# Mutations in a minibinder against a DUF402 domain-containing protein

Target, a DUF402 domain-containing protein: MSEPMPEPAPVPMSEPAPQPAPSPGPLPPGSATCVRLVKAGREKVRYDAQVLHDDGVRVVVEAPWSLPGTRDFGFVRFEPGDVFTEHYWRDRWYAVKEVRDARGVLKGWYCDITRPVRVTGDGALVSEDLDLDLWLSADGTDVRRLDEDEFAASGLAGRDPAAAARASGALDELEALARGGGFRALLAGLPG

Starting minibinder: GLRPLGEPYIGEYLLRFYENDDGDLVVEIELPQGNKFTLIIAPDDTDELSIELRDFYKRRIAQ

This is the structural model for those sequences.
């Protein structure tokens, strides 16, 4: 909770425990959606977003920085007027959030290690956060693994060792992509 | 349902506070552009919120 949610955001409180089957089709570009962020099986945040792209594998949405005031991580500051372009995959264990200021200047990428996104029958995105994060600065020179202590304390390795292994592997993969200049290719293919 | 608890402003942001049927504190923030952002804070997590507010206060007085 206390660690910044740079794209802060989980799930409605009334959702039934069993998750619904994934929705059948891609979300239309330009349509409204809601991002629901879940941690440890409980929704923590939800927020409005607009769909930019959905090819059935990757869903990309846009949402503004949602908290009043500035959040200063030391290595980056997020503030009102910032806009997040959020890439979610139905088959990857991370989400990548491109952050631009109000003038459109790229700050960097804040990435969450998650279970693969689900799209509900009513078109909401459900992303289960697994604590681990990665930062990549706009110029590519500052790569940071974040919140490994929170992940270790979460108990996931005991409850679901396969998911914990996938999460750790996903962070390593994402870090390798970040250090190797692979984000451009990873995030390619958006219209306009 | 949601039971309303109050609607203070923080700057230009309207906050709406509710309690849901599970006893969670639900904080809905309406941004100036009309977008909504919602925090859902379980009763067991309120201690963490209190810690965050205290730390914020300490940072402000250290300036």
């Amino acid at each position: 909770m206390s660690e910044p949610m740079p794209e802060p955001a989980p799930v409605p409180m009334s959702e039934p425990a069993p998750q619904p089957a994934p929705s059948p089709g891609p979300l239309p570009p330009g349509s409204a959606t809601c991002v629901r962020l879940v941690k440890a099986g409980r929704e923590k945040v939800r927020y409005d977003a607009q769909v930019l792209h959905d090819d059935g594998v990757r869903v990309v949405v846009e949402a503004p920085w949602s908290l009043p005031g500035t959040r200063d991580f030391g290595f980056v500051r997020f503030e009102p007027g910032d806009v997040f372009t959020e890439h979610y995959w139905r088959d990857r264990w991370y989400a990548v959030k491109e952050v631009r200021d109000a003038r459109g200047v790229l700050k960097g990428w804040y990435c969450d290690i998650t279970r693969p996104v689900r799209v509900t029958g009513d078109g909401a995105l459900v992303s289960e956060d697994l604590d681990l994060d990665l930062w990549l600065s706009a110029d590519g020179t500052d790569v940071r693994r974040l919140d490994e202590d929170e992940f270790a304390a979460s108990g996931l390795a005991g409850r679901d060792p396969a998911a914990a292994a996938r999460a750790s592997g996903a962070l390593d993969e994402l870090e390798a992509l970040a250090r190797g200049g692979g984000f451009r290719a990873l995030l390619a293919g958006l219209p306009g | 349902g949601l039971r309303p608890l109050g609607e203070p402003y923080i700057g230009e942001y309207l906050l709406r506070f509710y309690e849901n049927d599970d006893g969670d504190l639900v904080v809905e923030i309406e941004l100036p552009q009309g977008n909504k952002f919602t925090l859902i804070i379980a009763p067991d997590d309120t201690d963490e919120l209190s810690i965050e507010l205290r730390d914020f206060y300490k940072r402000r007085i250290a300036q």

Every structure and outcome here is computed, and none is measured in a laboratory.

Design 1. Is L14->F in the starting binder beneficial, detrimental or neutral? Prediction: neutral. Position 14 lies in the binder's second strand, where neither leucine nor phenylalanine keeps steady contact with the target. The larger ring appears to have nothing to engage, and the starting design remains the baseline.

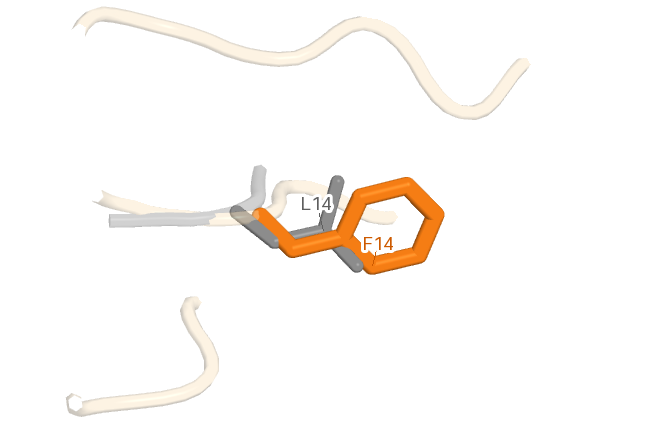
L14->F, with the old side chain in gray and the new in orange; target residues, blue in these close-ups, are too distant to appear. Only one of the repeated predictions is pictured each time, with dashes for its possible hydrogen bonds; the text counts only contacts that most of the models share.

Design 2. Does L31->Y leave the binder's affinity intact? Prediction: yes, it is about the same. Binder L31, in the third strand, rests against target loop residue S66. Tyrosine keeps that contact and adds a hydrogen bond to the S66 backbone, but the pose shifts, which may offset any gain. Leucine stays.

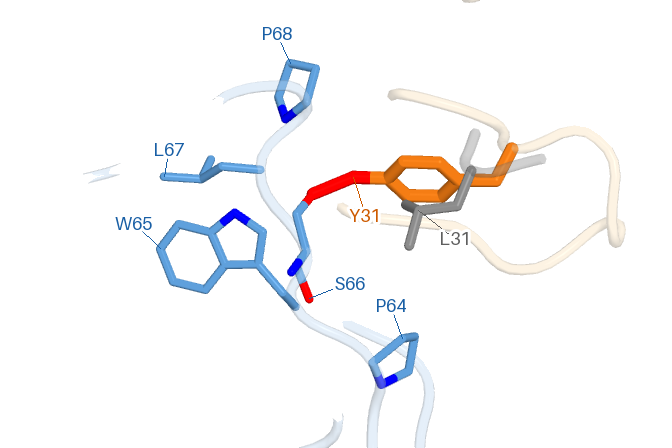
L31->Y beside target P64, W65, S66, L67 and P68.

Design 3. What consequence does F37->P have for binding? Prediction: binding becomes weaker. From the binder's fourth strand, F37 touches target V45, Y47, S66 and L67, bridging a strand and a loop. With proline, the binder cannot be placed reliably on the target. Losing the aromatic ring probably matters, and proline, which lacks a backbone NH, may also distort the strand. The baseline is unchanged.

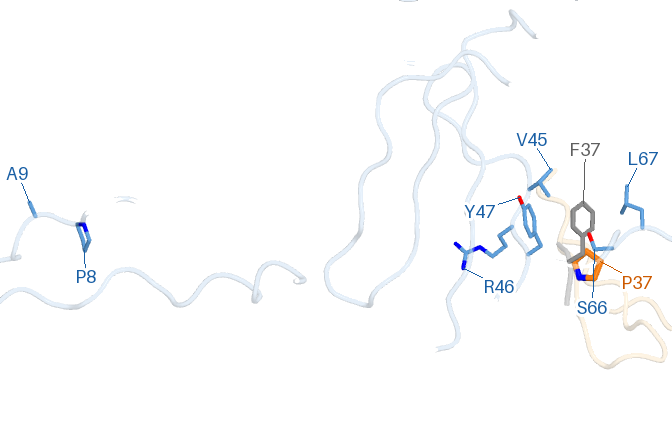
F37->P with target V45, R46, Y47, S66 and L67 among the residues shown.

Design 4. Is the effect of L31->M on affinity enhancing, neutral or detrimental? Prediction: neutral. Methionine lies against target S66 just as leucine does. One flexible, nonpolar side chain seems able to stand in for the other here, and the baseline keeps L31.

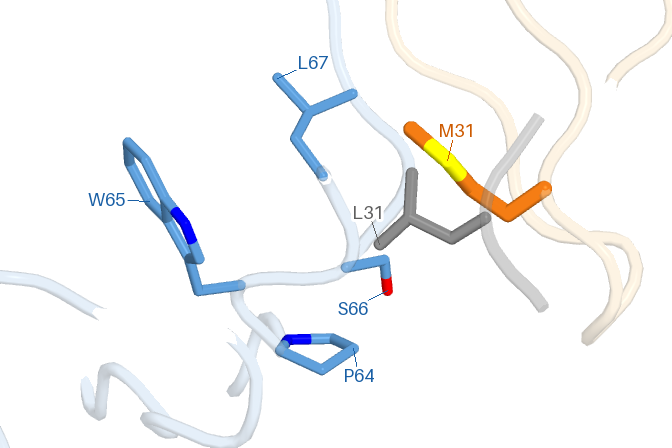
L31->M near target P64, W65, S66 and L67.

Design 5. Is N35->V affinity-enhancing, affinity-reducing or affinity-neutral? Prediction: strongly affinity-enhancing. Binder N35, in the fourth strand, only grazes target D48 and P64. Valine settles against P64, and binder L49, in the helix, gains contact with target L67. A compact nonpolar group probably suits the proline ring better than an amide does, and valine's branched shape favors strands. This design becomes the baseline.

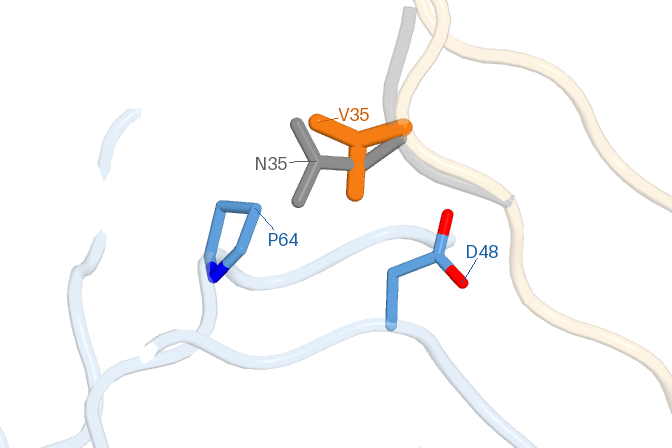
N35->V next to target D48 and P64.

Design 6. Which label fits V35->H: beneficial, detrimental or neutral? Prediction: strongly detrimental. Histidine still touches target P64, also reaches D48, and forms hydrogen bonds to the D48 backbone and to S66. However, binder L49 loses target L67. The larger, polar ring may disturb the surrounding fit more than its hydrogen bonds repay. V35 is retained.

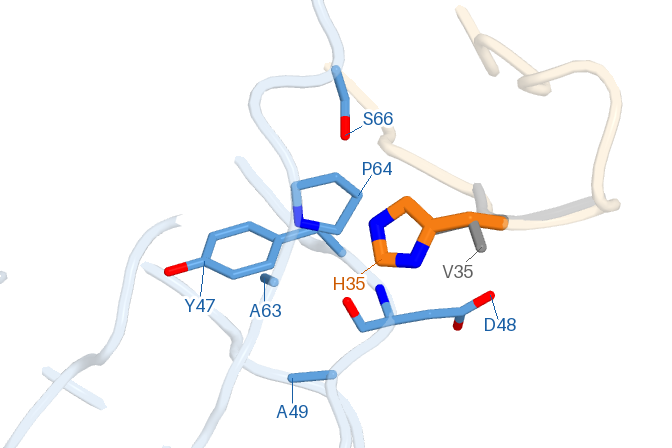
V35->H with target Y47, D48, A49, A63, P64 and S66.

Design 7. Does affinity survive L31->N intact? Prediction: no, it drops. In the current baseline, binder L31 touches both P64 and S66 of the target, whereas asparagine only brushes S66. Binder I29 gains target L67 and binder V35 gains S66, but binder I10, F37 and L49 lose target P68, S66 and L67, respectively. A short polar side chain appears to support this loop poorly, so L31 remains.

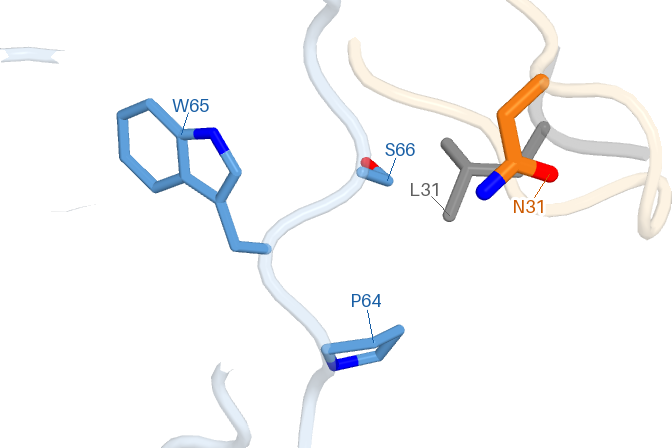
L31->N facing target P64, W65 and S66.

Design 8. What does V35->K do to binding? Prediction: binding becomes much weaker. Lysine gives up valine's contact with target P64 and lies against target D48, with no salt bridge despite their opposite charges. Binder L31 also loses P64, and binder Y13 loses target L67. As with histidine, a longer polar side chain seems a poor substitute for valine. The baseline stands.

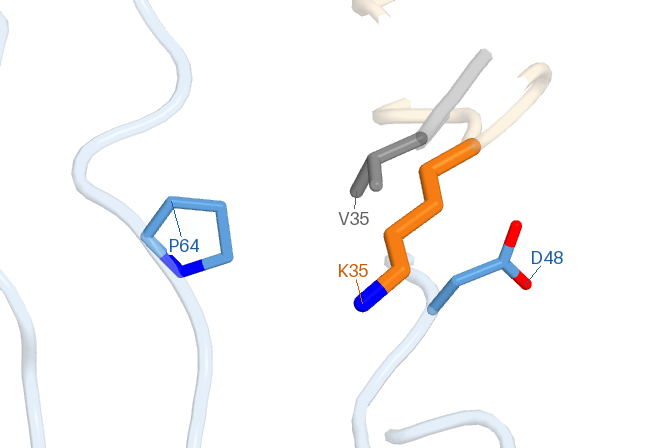
V35->K near target D48 and P64.

Design 9. How should D55->N be classified: enhancing, neutral or detrimental? Prediction: detrimental. Position 55 is in the binder's helix, and neither residue makes steady contact with the target, so the contacts do not explain the loss. The negative charge might matter within the binder or at longer range. D55 is kept.

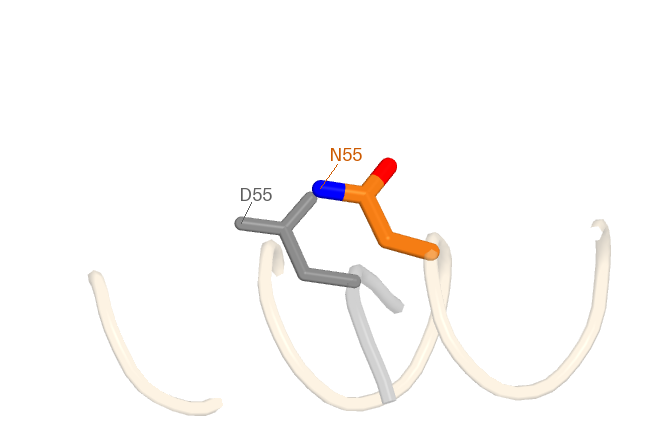
D55->N, with no target residue near enough to be drawn.

Design 10. Which category fits T38->S: affinity-enhancing, affinity-reducing or affinity-neutral? Prediction: affinity-reducing. Binder T38, in the fourth strand, pairs backbone to backbone with target R46 and also nestles against that residue. Serine preserves the backbone hydrogen bonding but loses the packing, and binder L49 loses target L67. Threonine's extra methyl group probably helps both the fit and the strand's shape. T38 stays.

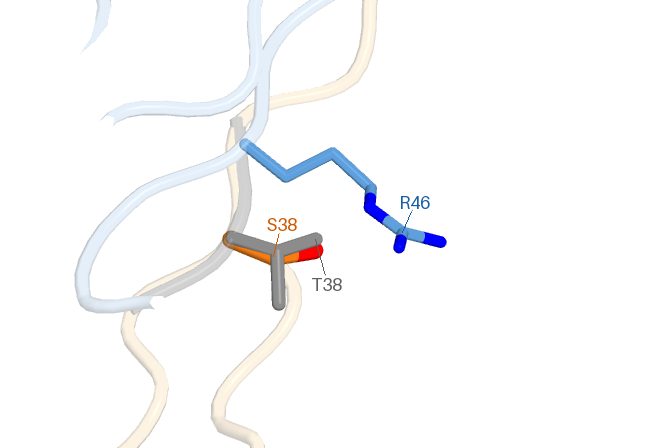
T38->S opposite target R46.

Design 11. Is L31->D best labelled beneficial, detrimental or neutral? Prediction: strongly detrimental. Like asparagine, aspartate loses target P64 and scarcely reaches S66. Binder V35 picks up S66, while binder I10, F37 and L49 again lose target P68, S66 and L67. The heavier penalty may reflect the cost of placing a charge beside a largely nonpolar patch. The baseline does not change.

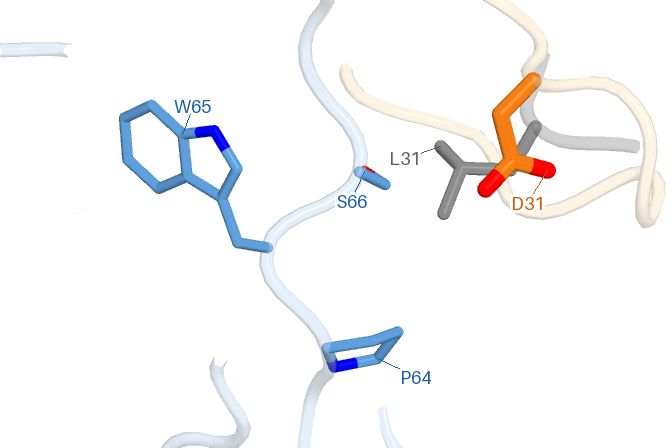
L31->D beside target P64, W65 and S66.

Design 12. Does T38->E preserve the binder's affinity? Prediction: no, affinity falls. Glutamate keeps both the backbone pairing and the packing with target R46 and adds a salt bridge to it. Binder D44 also gains a salt bridge with target R42. These contacts do not account for the decline. One possibility, which also fits serine, is that the strand prefers threonine's branching close to the backbone. Threonine is retained.

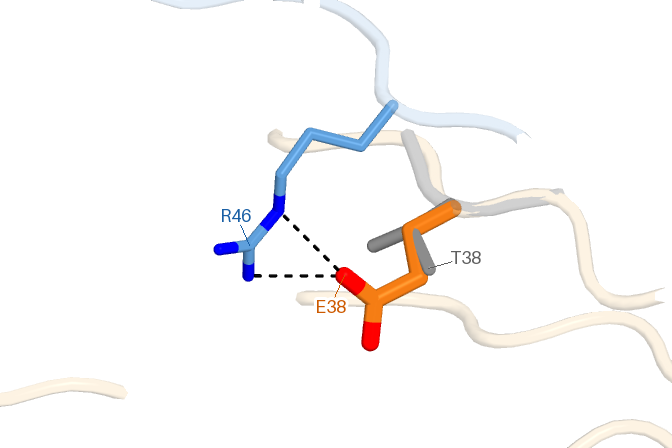
T38->E alongside target R46.

Design 13. How does L31->F affect binding? Prediction: binding becomes much weaker. Phenylalanine keeps target S66 but loses P64, the pose shifts, and binder Y13 loses target L67. Tyrosine also shifts the pose in design 2, without penalty, but that design has N35 and a hydrogen bond that phenylalanine cannot make. A rigid ring may be harder to accommodate once L31 and V35 share P64. L31 stays.

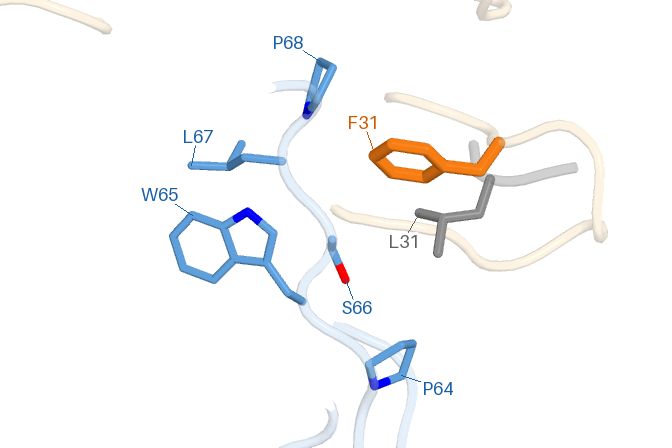
L31->F with target P64, W65, S66, L67 and P68.

Design 14. Does I40->W count as enhancing, neutral or detrimental? Prediction: strongly detrimental. Binder I40, in the fourth strand, sits against target E43 and K44 and pairs with the K44 backbone. Tryptophan leaves no dependable arrangement of the complex. Its bulk may prevent the strands from coming together, and the baseline keeps I40.

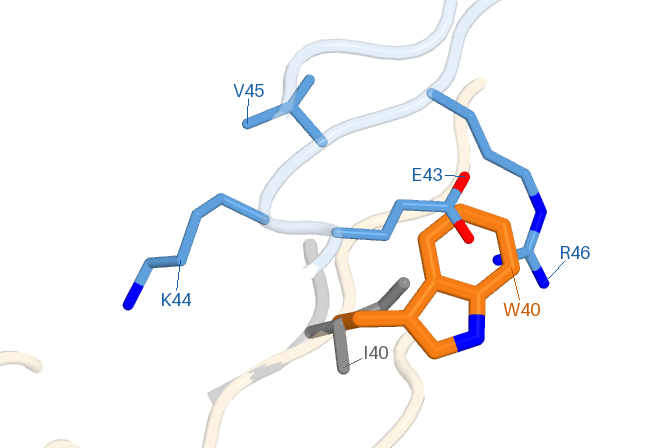
I40->W laid onto the baseline's pose, with target E43, K44, V45 and R46.

Design 15. Should D45->W be called affinity-enhancing, affinity-reducing or affinity-neutral? Prediction: strongly affinity-reducing. Binder D45, in a loop, forms a salt bridge with target K44. With tryptophan, the binder's position becomes uncertain. The lost charge pairing is a plausible cause, though this mutation cannot separate it from the added bulk. D45 remains.

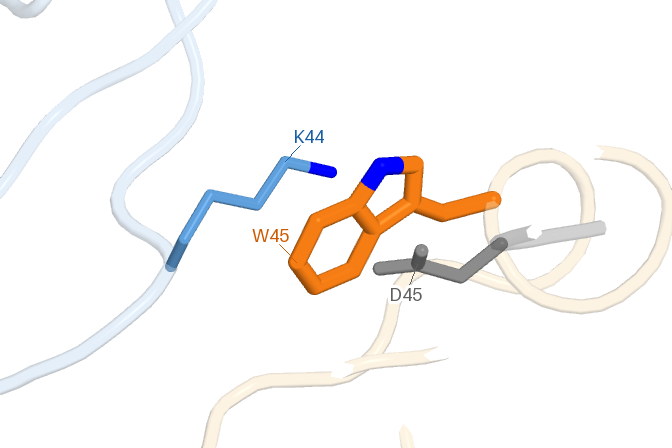
D45->W near target K44.

Design 16. Which label suits F37->Y: beneficial, detrimental or neutral? Prediction: beneficial. Tyrosine touches the same target residues as phenylalanine: V45, Y47, S66 and L67. The contacts therefore do not explain the gain, although the hydroxyl may suit the partly polar rim of this site. This design becomes the baseline.

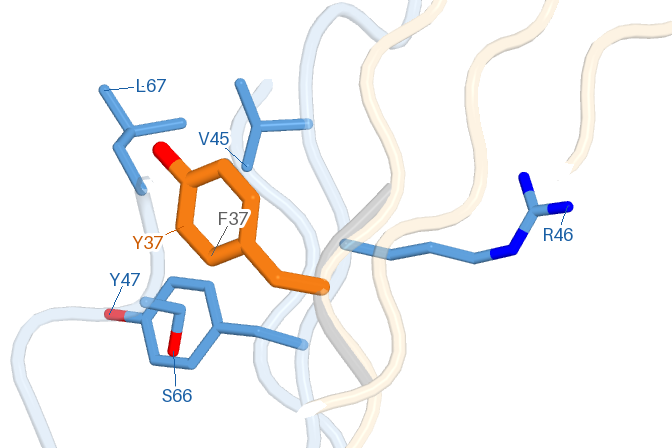
F37->Y among target V45, R46, Y47, S66 and L67.

The best design overall carries N35->V/F37->Y. It is predicted to bind far better than the starting binder, and its interface is modelled with confidence.

Final sequence: GLRPLGEPYIGEYLLRFYENDDGDLVVEIELPQGVKYTLIIAPDDTDELSIELRDFYKRRIAQ

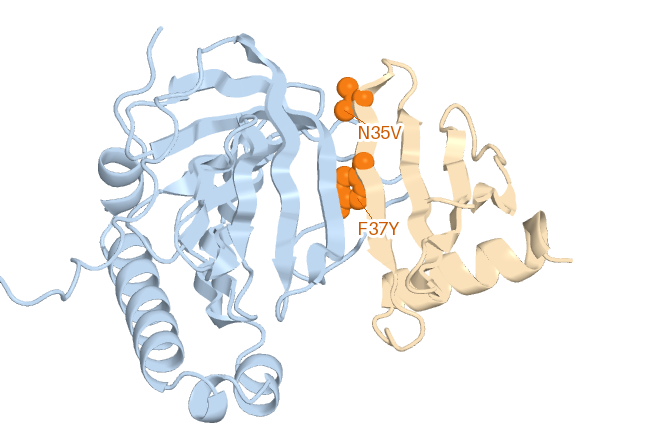
The final complex, with the target in pale blue, the binder in pale orange and the side chains of N35->V/F37->Y as orange spheres.

Against this target, the predictions favor a binder strand that pairs with the target's own, through backbone hydrogen bonds from binder K36, T38 and I40 to target D48, R46 and K44. Along that strand they favor a small, branched, nonpolar valine at 35 against target P64, an aromatic ring at 37, with tyrosine preferred, threonine at 38 and isoleucine at 40. Binder L31 covers target P64 and S66, while binder I10, Y13 and L49 add packing around target L67 and P68. Acidic binder residues D45 and E52 meet target K44 and R71, though E52 is not tested by mutation. D55 is worth keeping despite having no steady target contact.

The predictions disfavor short polar residues or phenylalanine at binder position 31, larger polar residues at 35, proline at 37, serine or glutamate at 38, and tryptophan at 40 or 45. In these designs, an added hydrogen bond or salt bridge does not by itself improve predicted binding, and a close nonpolar fit beside the paired strands appears to count for more.